The target was the DUF1508 domain-containing protein from Sporocytophaga.

Target sequence: MEFIPKFQITFNNQFNYRLKSTTGKVILSGQGYISQEACRKGIEQVKASAPYDSRYERKNSLNNNQYYFILRSANGDSLGRSEMYYSHEAREEAIDEVSRTAPFSMVEQYADFIF

Starting minibinder: MSEEEREEEERRYEEALALFKEIMVERARENGFEESEIPKAWELLRSLFETGYEVYGSSILSPEGVQEFADFLSGMKYFFRGLREAVR

Here is the predicted structure of the unmutated complex.
């Protein structure tokens, strides 16, 4: 079974999203939304920014050999953060994947399952 | 992983959480939070750090990692306004 790229909204006292690739790997995430509606709006900003290389702030950890990125809005607001990568190339591959997939990824809403 | 390594990771986590608290609670105050709002605000902020650790692992446990994660959250549009709405 192949994975479909998607945003998954989860809840742990606040709403969070995780963008999952076709392999099920988390390639971008965001936290701290007070409602599912706010989280969906954050995801829309991710989709709008993702195609633009200038919206990716490339960062290195002070620990050397650790690379990550932050996706920002046109205004510089934080939209999402990647996991740590252990090479420049791996980070750039993840940026390419976010750029290509986020605009068209489905959004899996958070749903409480009540019996 | 050895028991010694697990215990060291737990100590690093506790130290990182304490630093995160110091940074974010002060930022909440700078953003107009009343002292009566701080206990619930910290409860929510602690949950955000927990989620961050689940996603990013040990990399956010260094002082620099804690600082950067705090800056990431603080850089979200309306972060403190939303946090305050959640604690009221």
């Amino acid at each position: 079974m192949e994975f479909i790229p998607k945003f998954q909204i989860t809840f742990n006292n606040q709403f969070n999203y995780r963008l999952k690739s076709t392999t099920g790997k988390v390639i971008l995430s965001g936290q701290g939304y007070i409602s599912q509606e706010a989280c969906r709006k954050g995801i829309e900003q991710v989709k709008a920014s993702a195609p633009y290389d200038s919206r990716y702030e490339r960062k290195n950890s002070l620990n050397n050999n650790q690379y990550y990125f932050i996706l920002r809005s046109a205004n510089g607001d934080s939209l999402g953060r990647s996991e740590m990568y252990y090479s420049h190339e791996a980070r750039e591959e993840a940026i390419d994947e976010v750029s290509r997939t986020a605009p068209f990824s489905m959004v899996e809403q958070y749903a409480d399952f009540i019996f | 992983m050895s028991e010694e390594e697990r215990e060291e990771e737990e100590r690093r986590y506790e130290e990182a959480l304490a630093l995160f608290k110091e940074i974010m609670v002060e930022r909440a105050r700078e953003n107009g939070f009343e002292e009566s709002e701080i206990p619930k605000a910290w409860e929510l902020l602690r949950s955000l750090f927990e989620t961050g650790y689940e996603v990013y692992g040990s990399s956010i446990l260094s002082p620099e990692g804690v600082q950067e994660f705090a800056d990431f959250l603080s850089g979200m549009k309306y972060f403190f306004r939303g946090l305050r709405e959640a604690v009221r």

All structures and effects on binding described here were computed, and none has been tested experimentally.

## Variant 1

We begin with D71Y+M76H, which ranked worse than the starting sequence. The binder's loop residue Met76 had rested against target Gln31, Tyr33 and Ser78, while its Asp71, in helix 3, only grazed that serine. The variant could not be placed reliably, and either mutation might have been responsible.

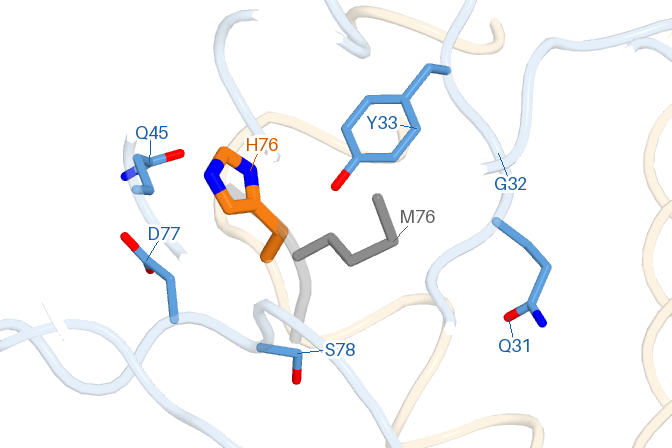
M76H is overlaid on the earlier pose, with the old side chain gray, the new one orange, and target residues including Gln31, Tyr33 and Ser78 blue. Each close-up shows one of several predicted models, with close polar atoms joined by dashes; the text goes by what most predictions agree on, which may be fewer bonds.

## Variant 2

With L44I+G82N, predicted binding was essentially unchanged. In helix 2, Ile44 turned a marginal contact with target Gln14 into packing, and in helix 4, Asn82 did the same with target Ile34. Closer contact brought no evident benefit, so the parent sequence stayed.

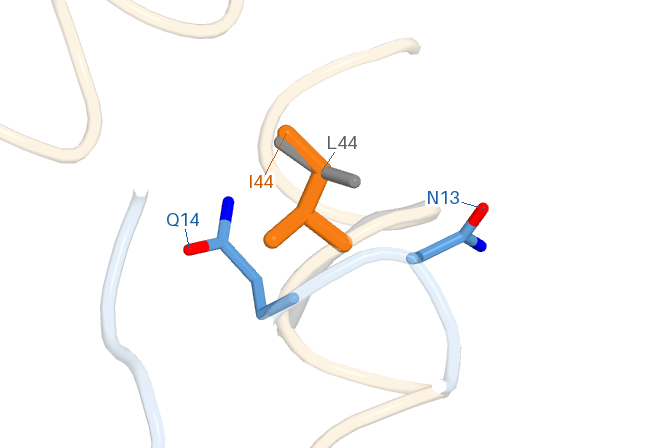
L44I is shown beside target Asn13 and Gln14.

## Variant 3

E54P+F72N gave a predicted loss. The binder's Glu54 had formed a salt bridge with target Arg18, and its Phe72 had covered target Ile70 and the stretch from Ser78 to Arg81. No dependable complex emerged, but proline would remove the charge and could distort helix 2, while asparagine offers little of an aromatic ring's surface.

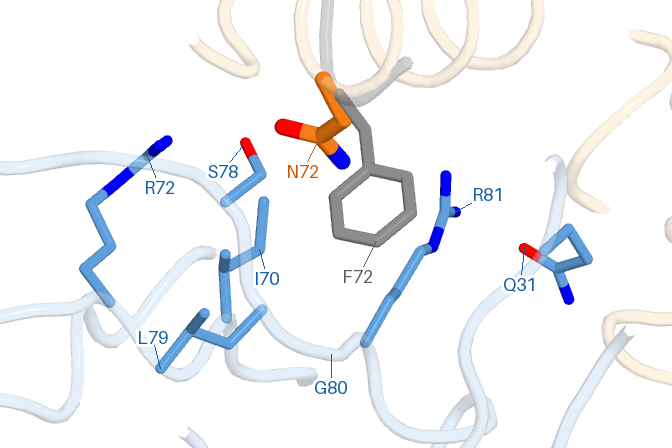
F72N is overlaid on the earlier pose near target Ile70, Gly80 and Arg81.

## Variant 4

F80Y ranked about level with the parent sequence and was not kept. Neither ring at this helix 4 position made lasting contact with the target, which probably explains why the added hydroxyl mattered little.

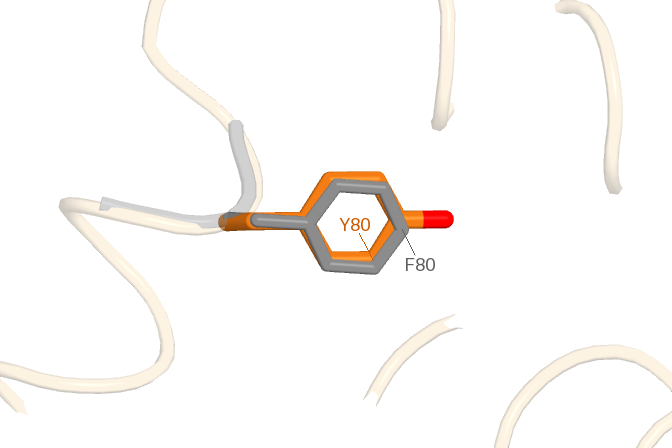
F80Y is shown with no target residue near enough to draw.

## Variant 5

L83M left predicted binding about the same and was set aside. Leu83, in helix 4, had only brushed target Gln14 and Ile34, and methionine held no consistent contact. Those glancing contacts seemed to contribute little.

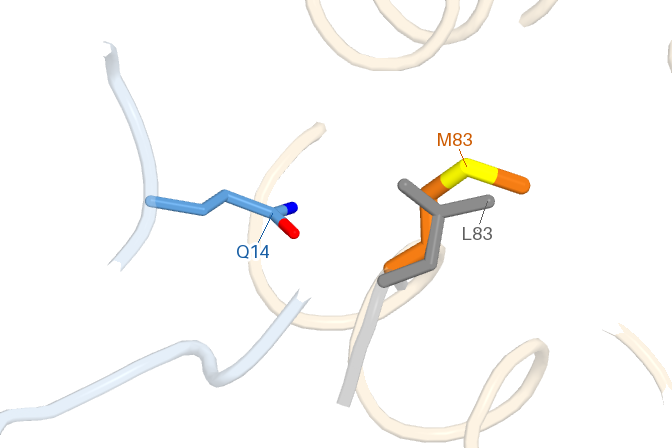
L83M appears with target Gln14.

## Variant 6

E68V+G75N was predicted to diminish binding. In helix 3, Glu68 had leaned on target Tyr68, and Gly75 had shared a backbone-to-backbone hydrogen bond with target Ser78. The variant's placement was uncertain. Valine may have reached too short a distance, or asparagine may have disturbed the close approach of the backbones.

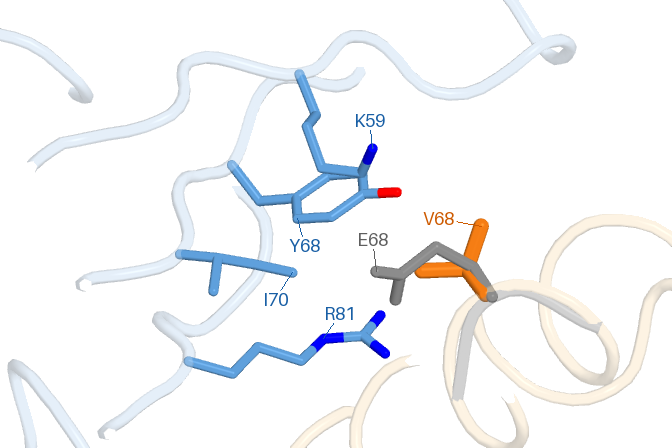
E68V is overlaid on the earlier pose near target Tyr68 and Arg81.

## Variant 7

On its own, G82L ranked worse. The binder's Gly82 had been just within reach of target Ile34. Leucine might seem a natural partner for that hydrophobic residue, yet it yielded no convincing complex. Since asparagine had been accommodated here, leucine's greater bulk or nonpolar character may have been the difficulty.

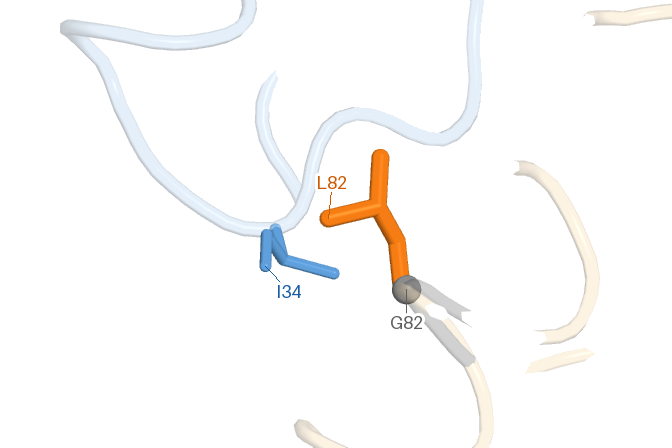
G82L is overlaid on the earlier pose beside target Ile34.

## Variant 8

Predicted binding was reduced by E64I+E68K. These helix 3 glutamates had lain against target Leu62 and Tyr68, respectively. The new contacts could not be established, but a lysine near target Lys59 and Arg81 could have met repulsion. Its effect cannot be separated from the isoleucine's.

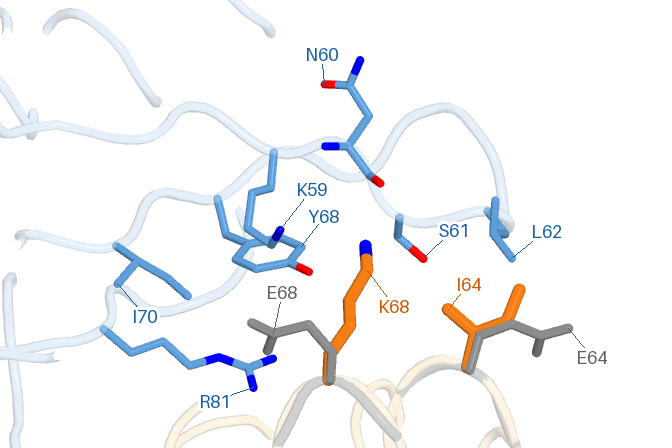
E64I+E68K is overlaid on the earlier pose near target Lys59, Leu62, Tyr68 and Arg81.

## Variant 9

M76Q+G82N produced a predicted gain and became the parent sequence. Where the binder's Met76 had only packed, Gln76 hydrogen-bonded to the backbone of target Gln31 while still touching target Ser78. The binder's Asn82 settled against target Ile34, and its Thr51 against Gln31.

Glutamine has roughly methionine's reach, with an amide that can satisfy an exposed backbone group. That is a plausible explanation, although neither mutation was tried alone.

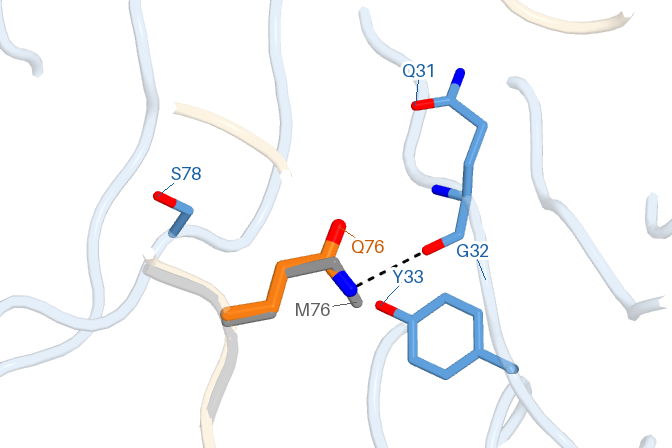
M76Q is shown with target Gln31, Tyr33 and Ser78.

## Variant 10

Adding A86Y was predicted to boost binding, and it was carried forward. In helix 4, Ala86 had skimmed target Ile34, whereas tyrosine skimmed target Asn13. Elsewhere, binder Leu44 gained packing with Asn13 and binder Thr51 a hydrogen bond to target Gln14, while some contacts with target Gln31, Gly32 and Leu79 were lost. This mixed exchange does not clearly explain the gain.

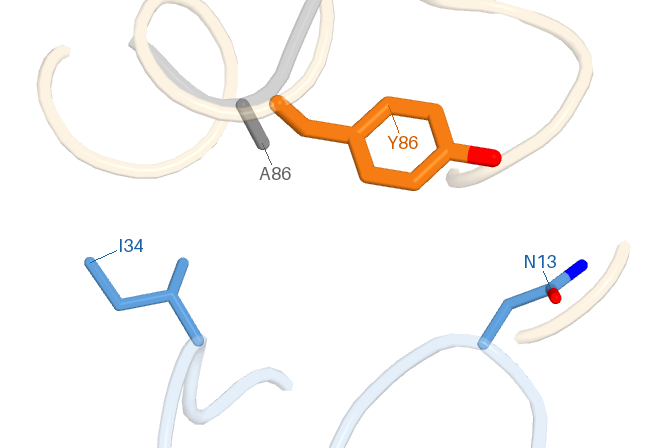
A86Y appears with target Asn13 and Ile34.

## Variant 11

L44K+S59M brought a large predicted loss. The binder's Leu44 had nestled against target Asn13 and Gln14, and its loop residue Ser59 against target Met84. With no trustworthy arrangement to inspect, we can only suspect a partly buried charge or a crowded loop.

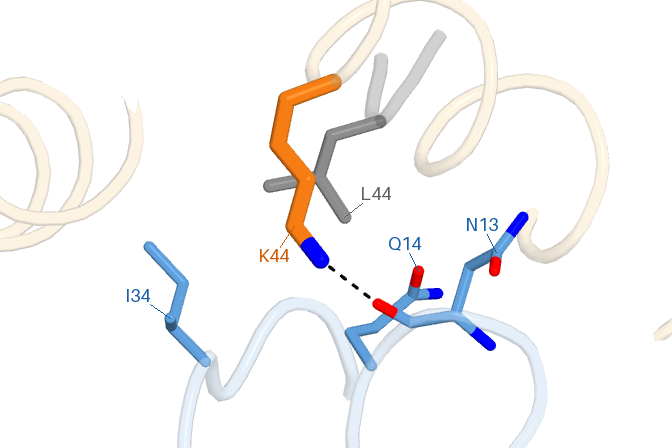
L44K is shown near target Asn13, Gln14 and Ile34.

## Variant 12

E50G+G52S ranked far worse. In helix 2, Glu50 had hydrogen-bonded to target Asn12, and Gly52 had lightly touched target Gln31. The variant's position was unresolved. Glycine at 50 would forfeit the side chain and could loosen the helix, while serine at 52 may have lacked room.

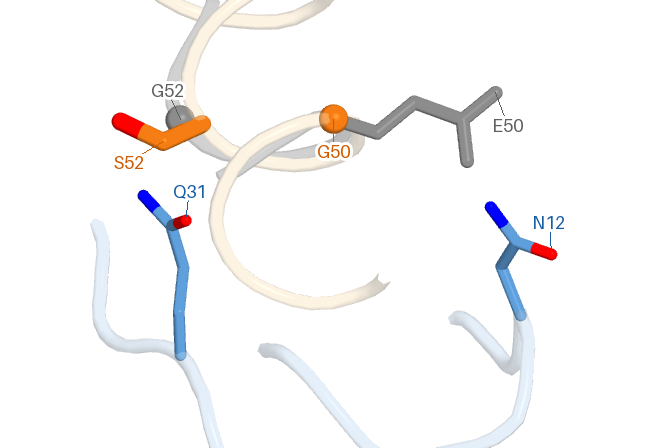
E50G+G52S is shown with target Asn12 and Gln31.

## Variant 13

The single mutation E85I sharply reduced predicted binding. Glu85, in helix 4, had lain against target Ile34, and the variant could not be positioned with confidence. That contact hardly explains so large an effect, though the lost charge or isoleucine's branching near the backbone may have mattered.

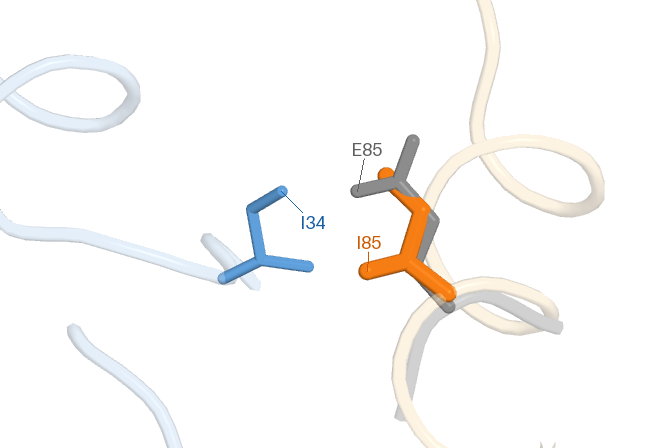
E85I appears beside target Ile34.

## Variant 14

For E54T+Y56A, the predicted loss was large. The binder's Glu54 had paired with target Arg18, while its Tyr56 had hydrogen-bonded to target Ser29 and pressed against target Arg81 and Ser82. No reliable complex was obtained, but threonine cannot supply that charge, nor alanine that ring and hydroxyl.

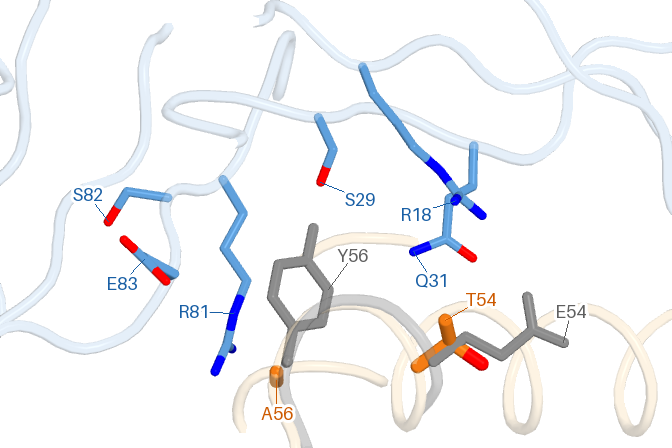
E54T+Y56A is overlaid on the earlier pose near target Arg18, Ser29, Arg81 and Ser82.

## Variant 15

F72T was predicted to diminish binding greatly. From helix 3, Phe72 had spread across target Ile70, Ser78, Gly80 and Arg81. A glycine in a strand leaves open space that a broad ring can fill. Threonine was probably too small for this, though its own contacts remained undetermined.

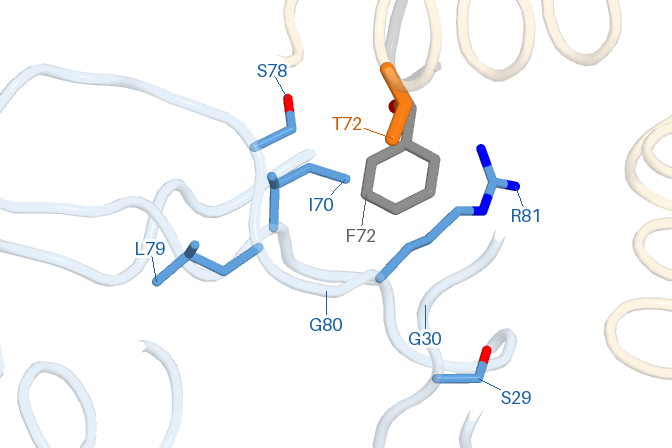
F72T is overlaid on the earlier pose near target Ile70, Ser78 and Gly80.

## Variant 16

L48I ranked far better and became the parent sequence. In helix 2, Leu48 had contacted target Gln14 and Gln31, whereas Ile48 contacted target Gln14 and Gly32. The binder's Tyr56 shifted its hydrogen bond with target Ser29 onto that residue's backbone and regained one to Gln31, while its Gln76 lost contact with target Ser78.

The mutation only moved a methyl branch, so shape was the likely cause, perhaps letting the helix sit better across the strands.

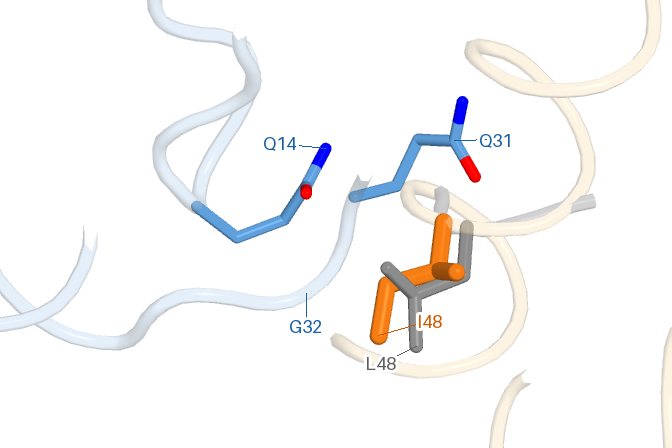
L48I is shown with target Gln14, Gln31 and Gly32.

## Variant 17

With E54Q+F72L, predicted binding was greatly reduced. The binder's Glu54 had held target Arg18, and its Phe72 had covered the patch around target Gly80. The variant had no credible placement. Both replacements look conservative, but one removed the charge and the other the flat ring, and either loss could have been costly.

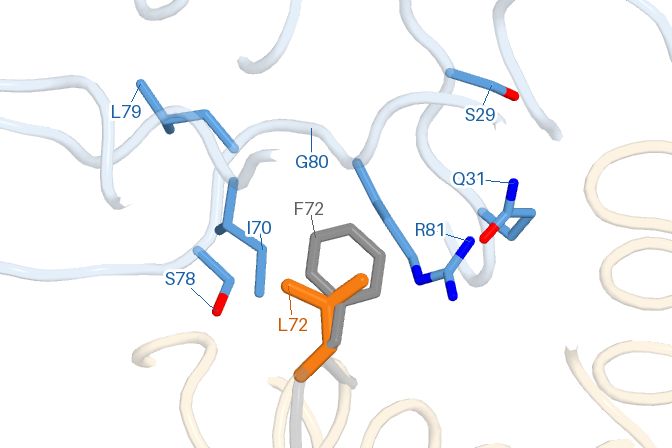
F72L is overlaid on the earlier pose near target Ile70, Gly80 and Arg81.

## Variant 18

L44I+T51S improved predicted binding and was kept. The binder's Ile44 preserved leucine's contacts with target Asn13 and Gln14. Its Thr51 had hydrogen-bonded to target Asn12 and Gln14 and touched target Asn16 and Gln31, whereas Ser51 hydrogen-bonded to Gln14 and Asn16. Binder Val55 also gained packing with target Ser29, and binder Tyr86 with target Ile34.

Removing a methyl while keeping the hydroxyl may have suited this amide-rich patch, but the gain belongs to the pair.

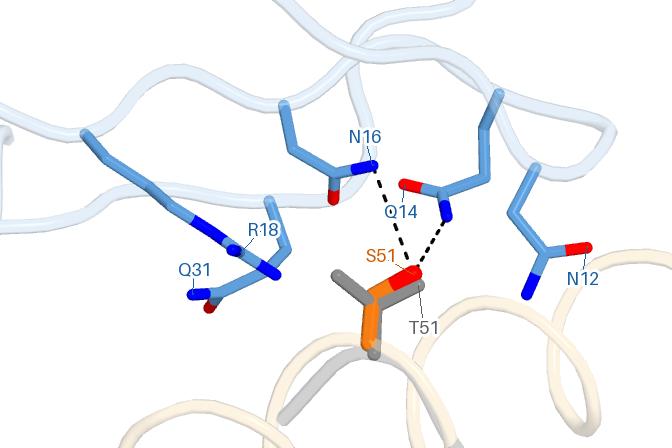
T51S is shown with target Asn12, Gln14 and Asn16.

## The final design

The best design carried L44I+L48I+T51S+M76Q+G82N+A86Y. It ranked far better than the start, with a confidently predicted interface.

Final sequence: MSEEEREEEERRYEEALALFKEIMVERARENGFEESEIPKAWEILRSIFESGYEVYGSSILSPEGVQEFADFLSGQKYFFRNLREYVR

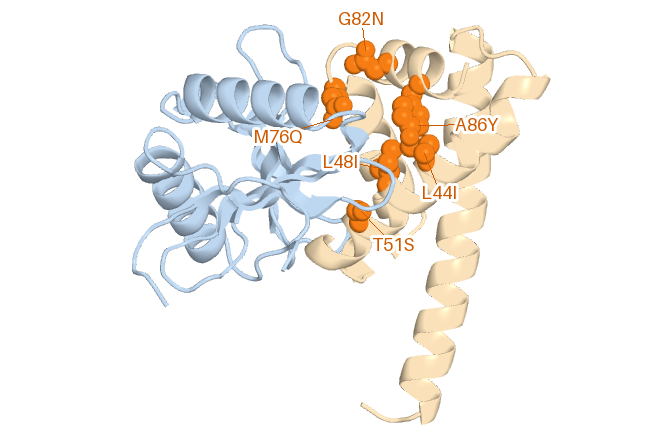
The final complex is shown with the target pale blue, the binder pale orange and the mutated side chains as orange spheres.

So what does this target want? Along binder helix 2, the predictions favored isoleucine at 48 against target Gln14 and Gly32, the clearest gain from a single mutation. With less certainty, since these positions changed only in pairs, they favored an aliphatic residue at 44, glutamate at 50, a small hydroxyl at 51, an acid at 54 facing target Arg18, and tyrosine at 56 reaching target Ser29 and Gln31.

In helix 3 and the following loop, they favored phenylalanine at 72 over target Gly80 and, again from paired changes, glutamates at 64 and 68, glycine at 75, and glutamine at 76 for the target's backbone. In helix 4, they favored glutamate at 85 and tyrosine at 86, and accommodated asparagine at 82.

The predictions argued against threonine at binder position 72, leucine at 82, isoleucine at 85, and every tested combination that removed an interface glutamate. Overall, they favored preserving the aromatic and charged contacts while making modest adjustments to shape and hydrogen bonding around them.